The target is the bacterial protein GrpE.

Target sequence: MSKKDQKKDPIQESPAEHAQAQPSAEPDCTPEAETAPDPLVEELEALKNELAEKESKYLRLAAEYDNFRKRSQKEKESAYADAKTDAVSAFLPVYDNLERALKQETCDEAYAKGVEMTMTGLKEIMTRLGIEEIPALGQPFDPSLHNAVMHVEDESAEENTVVEVFQAGFRLGEKVIRFAMVKVAN

Starting minibinder sequence: MSKKEAKRLIRRIKFLVDIGFPAILFFLILKADETKDPDEQEKLAKKIKKVIKDYKEIMEELDELEKEVS

Computed backbone of the complex, before any changes:
């Protein structure tokens, strides 16, 4: 009279629903217990499915956030590169003023030495920032680096050669900040 | 103060601003290049932009003052 002996085995293995769906089979004397839906088992499966769904949504949101974060990081890096370029462009007129002062003749050697030392310091700092002067004097004219504002005939110079630099050009890595303004021999 | 003396003083002030301006920018750029934190780089980039703007405004004010005493 034990409930255990009659009901344990058939439930473990086969769905009763599937056995009902076979129309031609008569002798279904399977002692297998029905896999009747246990309300607790159904609730556990529903919670498990809900947890899986929420995990999938969380992973999707986490991926979207990570993509946004990486894009935002690249945008911040680009903003700094632009600011560095703007800063270099903004102080190049000071370089031009110091260069002009070096070319002026003066009888005050202390003043001239002071300007020279200031220019040397400025050039050193520019080099440490990755700013390079564009080679110009005596070079072949290169329209990607030089702006030819004057042309002359100079039989002592090769054709298309820079013979004078009116304003120094500068680059930051591969980016040209300012073209060199030059005179070119024809 | 004579007009000549005022004009000379304004020119001396402009020269000091021109020396200090690249120095401030160089310091900010060096600091931003040393950091690896993109948020700090953005903060420093904004400060660089502000320094450039303030320099332009100061030089414009000094140019106007120089013209008024001429």
């Amino acid at each position: 009279m034990s409930k255990k002996d009659q009901k344990k085995d058939p439930i473990q293995e086969s769905p009763a629903e599937h056995a009902q769906a076979q129309p031609s089979a008569e002798p279904d004397c399977t002692p297998e217990a029905e896999t009747a839906p246990d309300p607790l088992v159904e609730e556990l499966e529903a919670l498990k499915n809900e947890l899986a769904e929420k995990e999938s949504k969380y992973l999707r949101l986490a991926a979207e956030y990570d993509n946004f974060r990486k894009r935002s990081q690249k945008e911040k890096e680009s903003a700094y590169a632009d600011a560095k370029t703007d800063a270099v462009s903004a102080f190049l007129p000071v370089y031009d003023n110091l260069e002009r002062a070096l070319k002026q003749e003066t009888c005050d050697e202390a003043y001239a030495k002071g300007v020279e030392m200031t220019m040397t310091g400025l050039k050193e700092i520019m080099t440490r920032l990755g700013i390079e002067e564009i080679p110009a004097l005596g070079q072949p004219f290169d329209p990607s680096l030089h702006n030819a504002v004057m042309h002359v005939e100079d039989e002592s110079a090769e054709e298309n050669t820079v013979v004078e630099v009116f304003q120094a050009g500068f680059r930051l890595g591969e980016k040209v900040i300012r073209f060199a303004m030059v005179k070119v021999a024809n | 103060m004579s007009k000549k003396e005022a004009k000379r003083l304004i020119r001396r002030i402009k020269f000091l601003v021109d020396i200090g301006f690249p120095a401030i920018l160089f310091f900010l750029i060096l600091k931003a290049d040393e950091t690896k934190d993109p948020d700090e780089q953005e903060k420093l980039a904004k400060k660089i932009k502000k320094v450039i703007k303030d320099y332009k405004e100061i030089m414009e004010e000094l140019d106007e003052l120089e013209k008024e005493v001429s």

Every structure and every change in binding described here is computed rather than measured.

## Mutant 1: D33F

D33F is far inferior to the starting design by the score. On the binder's first helix, D33 lies against target Y80, hydrogen-bonds to it and forms a salt bridge with target K84. Phenylalanine's side chain can make neither polar interaction, and it needs more room. Either change could explain why the calculation finds no reliable placement for this mutant. The starting design remains the running best.

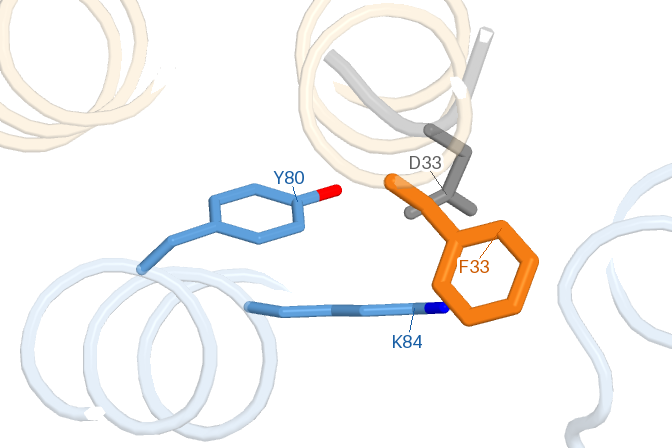
D33F is overlaid on the earlier design's pose, with the old side chain in gray, the new one in orange and target Y80 and K84 in blue. Here and below, any dashes link polar atoms that lie close in one sampled model; only those that persist from model to model count as bonds in the text.

## Mutant 2: P22N

The calculation strongly disfavors P22N. Binder P22, in the first helix, rests on the hydrophobic target residues F91 and V94. Proline is usually unwelcome within a helix, but its ring offers a compact, nonpolar surface. The mutant's binding mode is uncertain, so we can only infer that a polar amide is costly to bury here, or that losing proline alters the helix's shape.

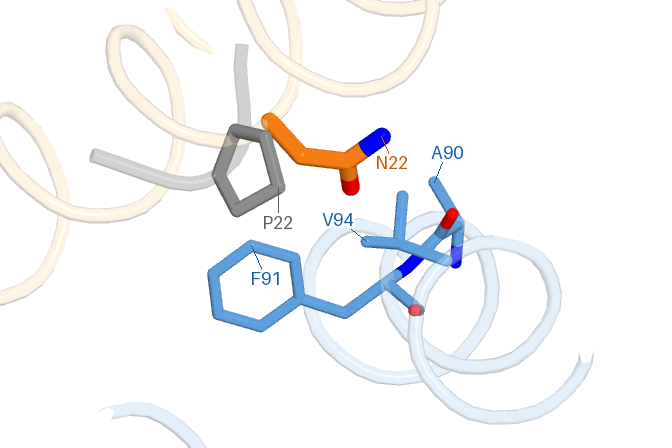
P22N is shown with target A90, F91 and V94.

## Mutant 3: D18L

D18L underperforms the starting design in silico. Binder D18, also in the first helix, touches target V94, and leucine might seem a more natural partner for valine. Yet the mutant is not docked with confidence, and the original contact does not explain the loss. One hydrophobic neighbor is weak evidence that a position needs a hydrophobic side chain.

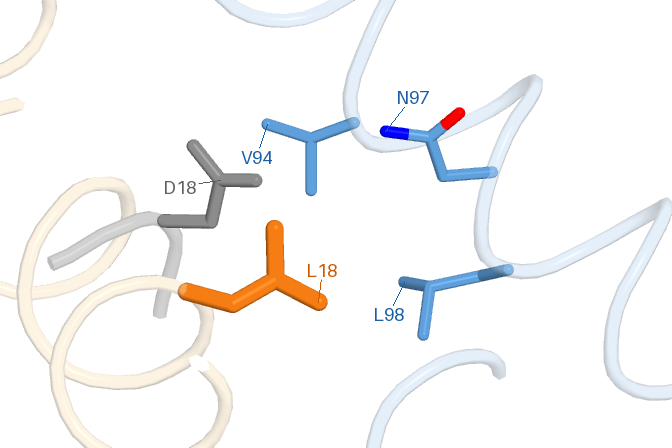
D18L appears beside target V94, N97 and L98.

## Mutant 4: F21Y

By the score, F21Y is inferior to the running best. The ring of binder F21 extends from the first helix onto target A90 and F91. Tyrosine adds only a hydroxyl, but that group needs space and a hydrogen-bond partner, which this nonpolar patch may not offer. No dependable model of the mutant complex is available to check the idea.

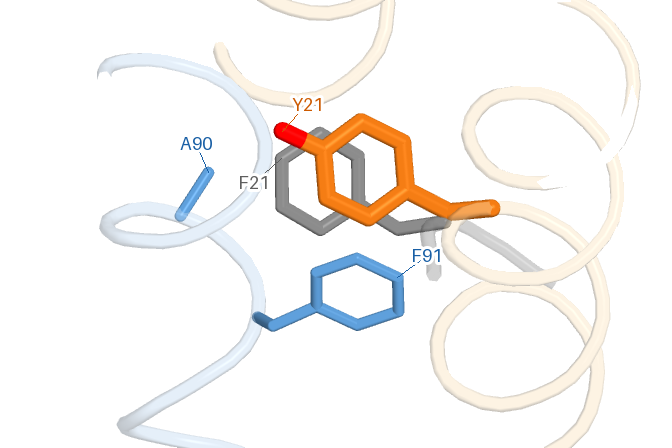
Target A90 and F91 are drawn around F21Y.

## Mutant 5: A32S

A32S underperforms by a wide margin in silico. Binder A32, late in the first helix, sets its methyl group against target Y80. With serine there, the predicted arrangement of the chains becomes unreliable. So large a response to one added hydroxyl suggests that the space beside target Y80 tolerates little extra bulk or polarity.

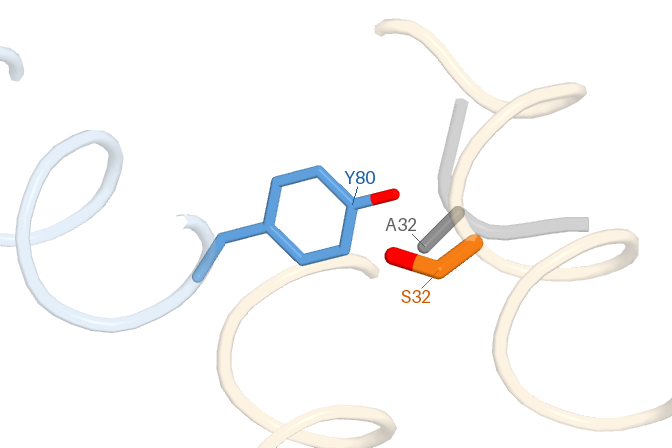
A32S is shown next to target Y80.

## Mutant 6: A45Q

A45Q is disfavored by the calculation. Binder A45 also meets target Y80, this time from the second helix. Glutamine is longer and more polar than alanine, and may keep that helix from approaching closely. This remains an inference, since the mutant has no well-defined position on the target.

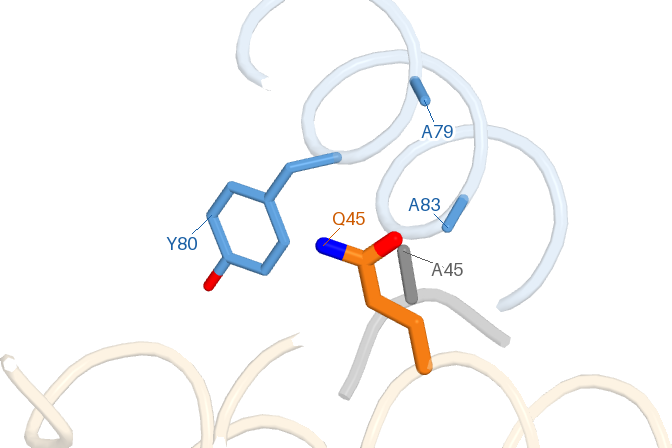
A45Q appears with target A79, Y80 and A83.

## Mutant 7: A32L+I52L

The double mutant A32L+I52L is far inferior by the score. In the starting design, binder A32 contacts target Y80, while I52 on the binder's second helix covers target D86, A87 and A90. The new contacts cannot be assigned with confidence. Leucine at position 32 may crowd the tyrosine, which would agree with A32S, but moving the side-chain branch at position 52 could also spoil the fit. The two effects cannot be separated.

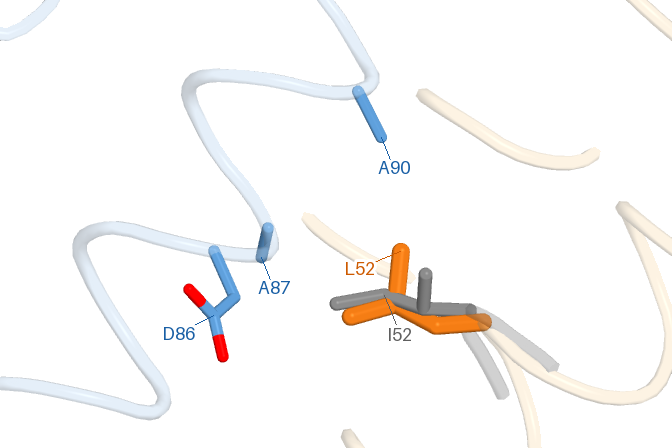
The I52L mutation is shown with target D86, A87 and A90.

## Mutant 8: K49N

K49N is about level with the running best by the score. Binder K49, in the second helix, leans on target A83, whereas the shorter asparagine only grazes target A83 and D86. Loosening this contact has little apparent cost, so the lysine probably contributes little in this design. The mutation is not carried forward.

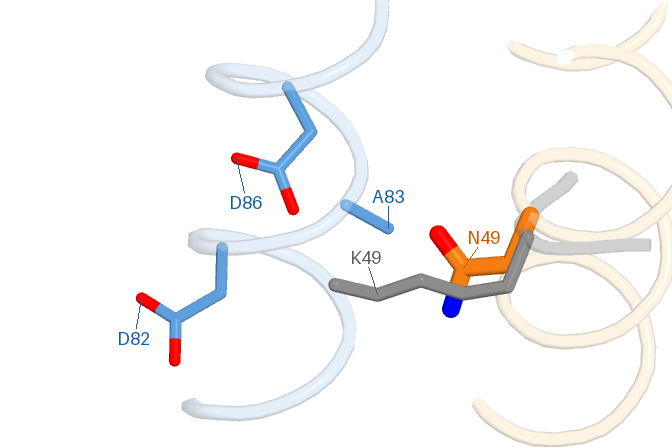
Target D82, A83 and D86 are drawn beside K49N.

## Mutant 9: I48M

The calculation neither favors nor disfavors I48M. Binder I48, in the second helix, sits on target A83. The longer, more flexible methionine keeps that contact and also reaches target Y80, while binder K49 loses its contact with target A83. The gain and the loss may offset each other, and the starting design is still the running best.

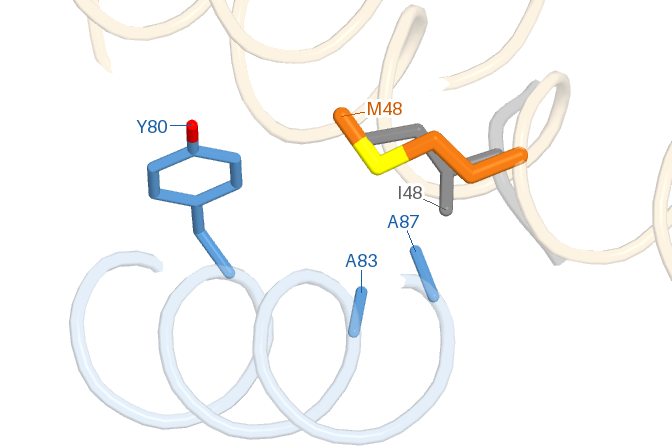
I48M is shown among target Y80, A83 and A87.

## Mutant 10: A32G

A32G greatly outperforms the starting design in silico and becomes the running best. Where alanine pressed against target Y80, glycine hardly reaches it. The neighboring binder residue D33 also changes its relationship with that tyrosine, giving up a packing contact and gaining a hydrogen bond involving the backbone.

Glycine normally costs helix stability, so something presumably repays that cost. A plausible reading is that removing the methyl lets the helix settle around target Y80 with better hydrogen-bond geometry. This fits the poor results of both mutants that carry a larger residue here.

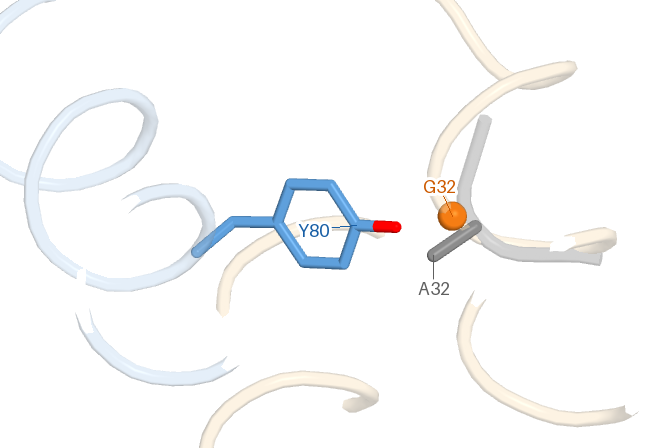
A32G appears alongside target Y80.

## Mutant 11: F26Y

Added to the A32G design, F26Y makes essentially no difference by the score. In this background, F26 on the binder's first helix contacts target I125 and L129. Tyrosine retains both and also touches and hydrogen-bonds to target R128, while binder D18 gains a hydrogen bond to target N97. Polar groups give up bonds to water when they pair with each other, which may be why these additions bring no net benefit. The mutation is not kept.

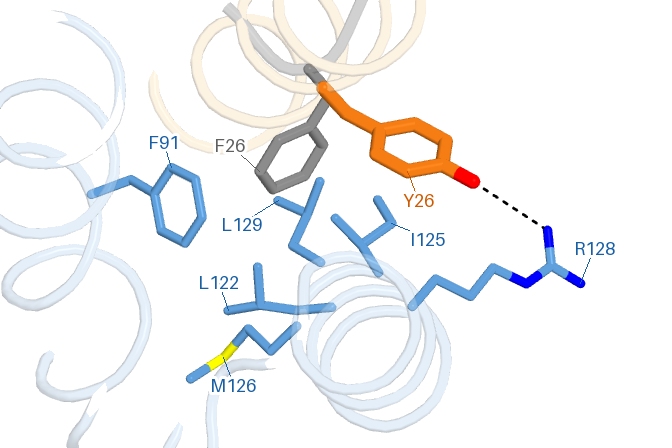
F26Y is shown with target F91, L122, I125, M126, R128 and L129.

## Mutant 12: F26W

The calculation disfavors F26W relative to the A32G design. Tryptophan keeps the contact with target I125 and reaches target F91 and L122, but loses target L129. Its new neighbors are hydrophobic, so the problem is more likely shape than polarity: the larger ring system may hold the binder's helix in a less suitable position. The running best is unchanged.

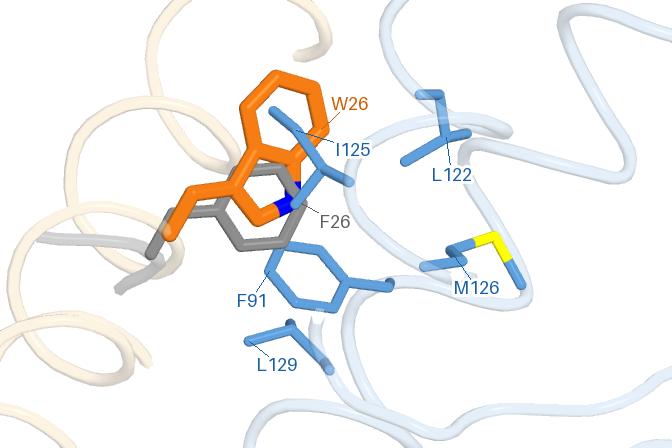
Target F91, L122, I125, M126 and L129 are drawn around F26W.

## Mutant 13: F26A

F26A is superior by the score, making F26A+A32G the running best. Alanine gives up target I125 but still touches target L129, and farther along the first helix binder I19 now meets target T118. A small residue may let the helix lie more favorably along the target. The series is consistent with this, since tyrosine is neutral, the bulkier tryptophan loses ground and alanine gains it.

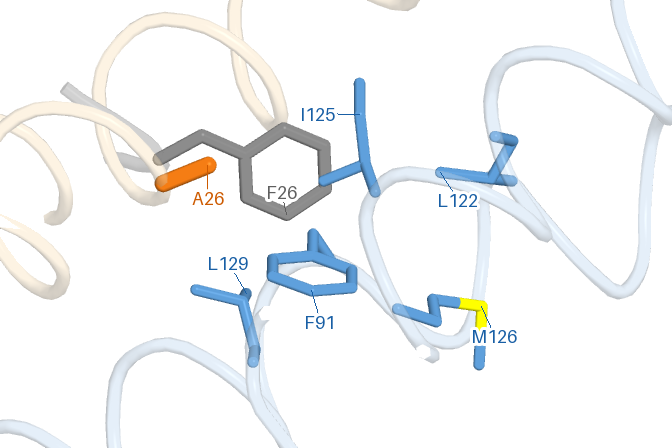
F26A appears with target F91, L122, I125, M126 and L129.

## Mutant 14: F21G

F21G underperforms the running best in silico and is dropped. Phenylalanine covered target A90 and F91, whereas glycine makes no consistent contact with the target. Binder P22 also loses target L122, although binder K49 picks up target A83. The ring appears to supply useful hydrophobic packing, and glycine may loosen the helix as well. Together with F21Y, this points to a preference for phenylalanine.

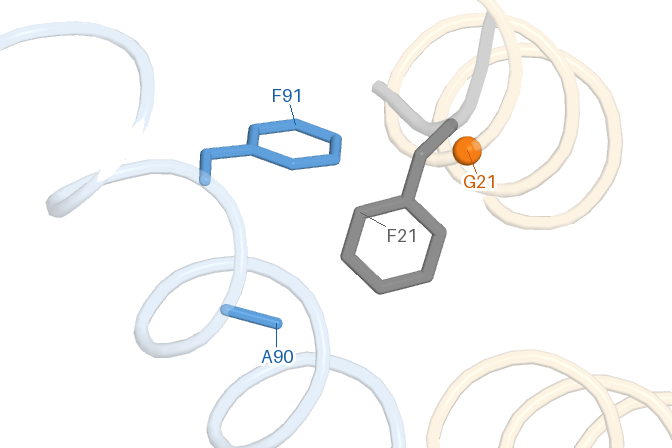
F21G is shown beside target A90 and F91.

## Mutant 15: D18Q+Q41L

The calculation favors D18Q+Q41L, and both mutations join the running best. Binder Q18 touches target V94 just as aspartate did, shedding the charge but, unlike the earlier leucine, staying polar. In the second helix, binder Q41 contacted target Y80, and L41 lies against both Y80 and E77 of the target. Binder A45 also gains target A79.

Leucine may offer a better nonpolar surface to the tyrosine ring and to the carbon chain of the glutamate. However, neither mutation is tested alone, so the credit belongs to the pair.

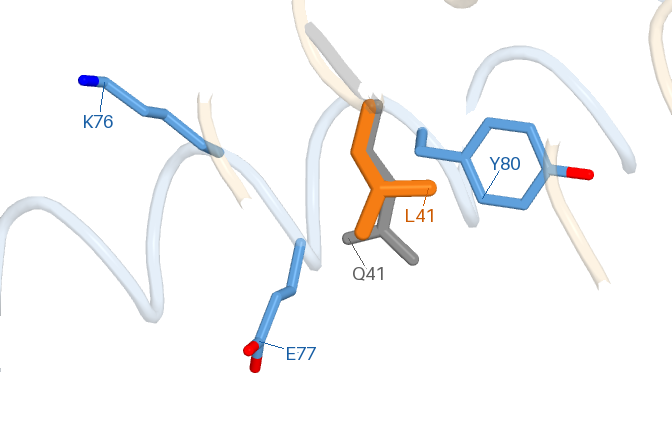
The Q41L mutation is shown with target K76, E77 and Y80.

## Mutant 16: I29L+E68A

I29L+E68A performs on a par with the running best in silico, and neither mutation is kept. Binder I29, in the first helix, has a backbone hydrogen bond with target Y80 and contacts target K84 and L129. Leucine preserves these and adds packing against target Y80 and A87, while binder A26 shifts from target L129 to I125. Binder position 68, near the end of the second helix, makes no lasting target contact as either residue. The packing seems rearranged without being improved, though opposing effects of the two mutations cannot be excluded.

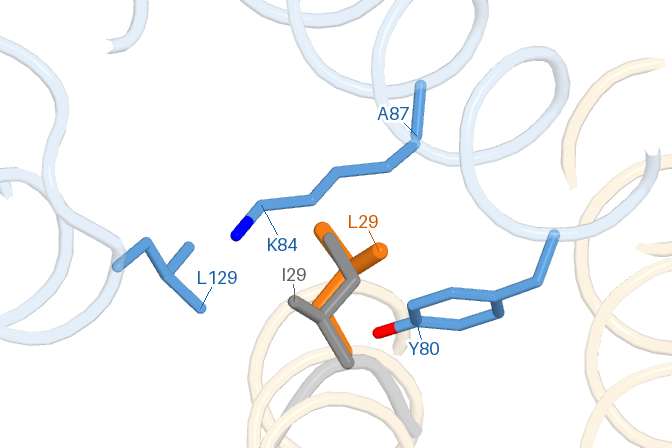
I29L appears among target Y80, K84, A87 and L129.

## What GrpE wants from a binder

The best design overall is D18Q+F26A+A32G+Q41L. It is far superior to the starting design by the score, and its interface is predicted with confidence.

Final sequence: MSKKEAKRLIRRIKFLVQIGFPAILAFLILKGDETKDPDELEKLAKKIKKVIKDYKEIMEELDELEKEVS

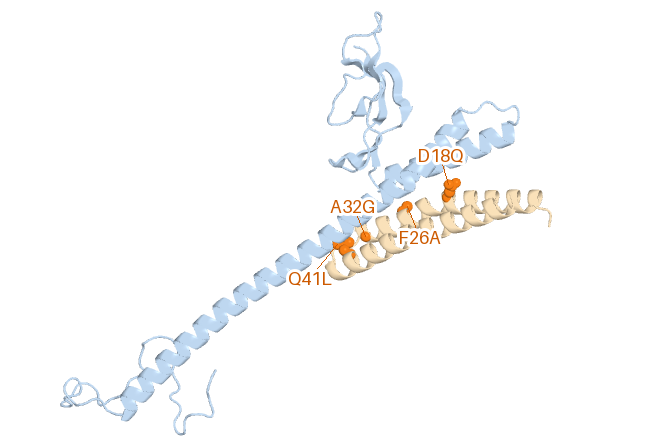
The whole final complex is shown with the target in pale blue, the binder in pale orange and the side chains that differ from the start as orange spheres.

The predictions favor a binder that fits closely around target Y80 without crowding it. That means glycine at binder position 32, alanine at 45 and aspartate at 33, where it can hydrogen-bond to target Y80 and pair with target K84. Binder L41, L44 and I48 add nonpolar surface around the tyrosine, with L41 supported only in combination with Q18.

On the hydrophobic surface formed by target F91, V94, L122 and L129, the predictions favor phenylalanine at binder position 21, proline at 22 and a small side chain, alanine, at 26. Aliphatic binder residues at 19, 25, 29, 30 and 52 extend the modelled packing. Salt bridges join binder D39 to target K76 and binder K49 to target D86, although position 39 is untested and position 49 accepts asparagine in the starting design.

The calculations argue against added bulk at binder positions 32 and 45, phenylalanine at 33, tryptophan at 26, asparagine at 22, leucine at 18, and tyrosine or glycine at 21. Extra contacts alone do not reliably improve predicted binding to this target, and the single mutations that help both make a side chain smaller.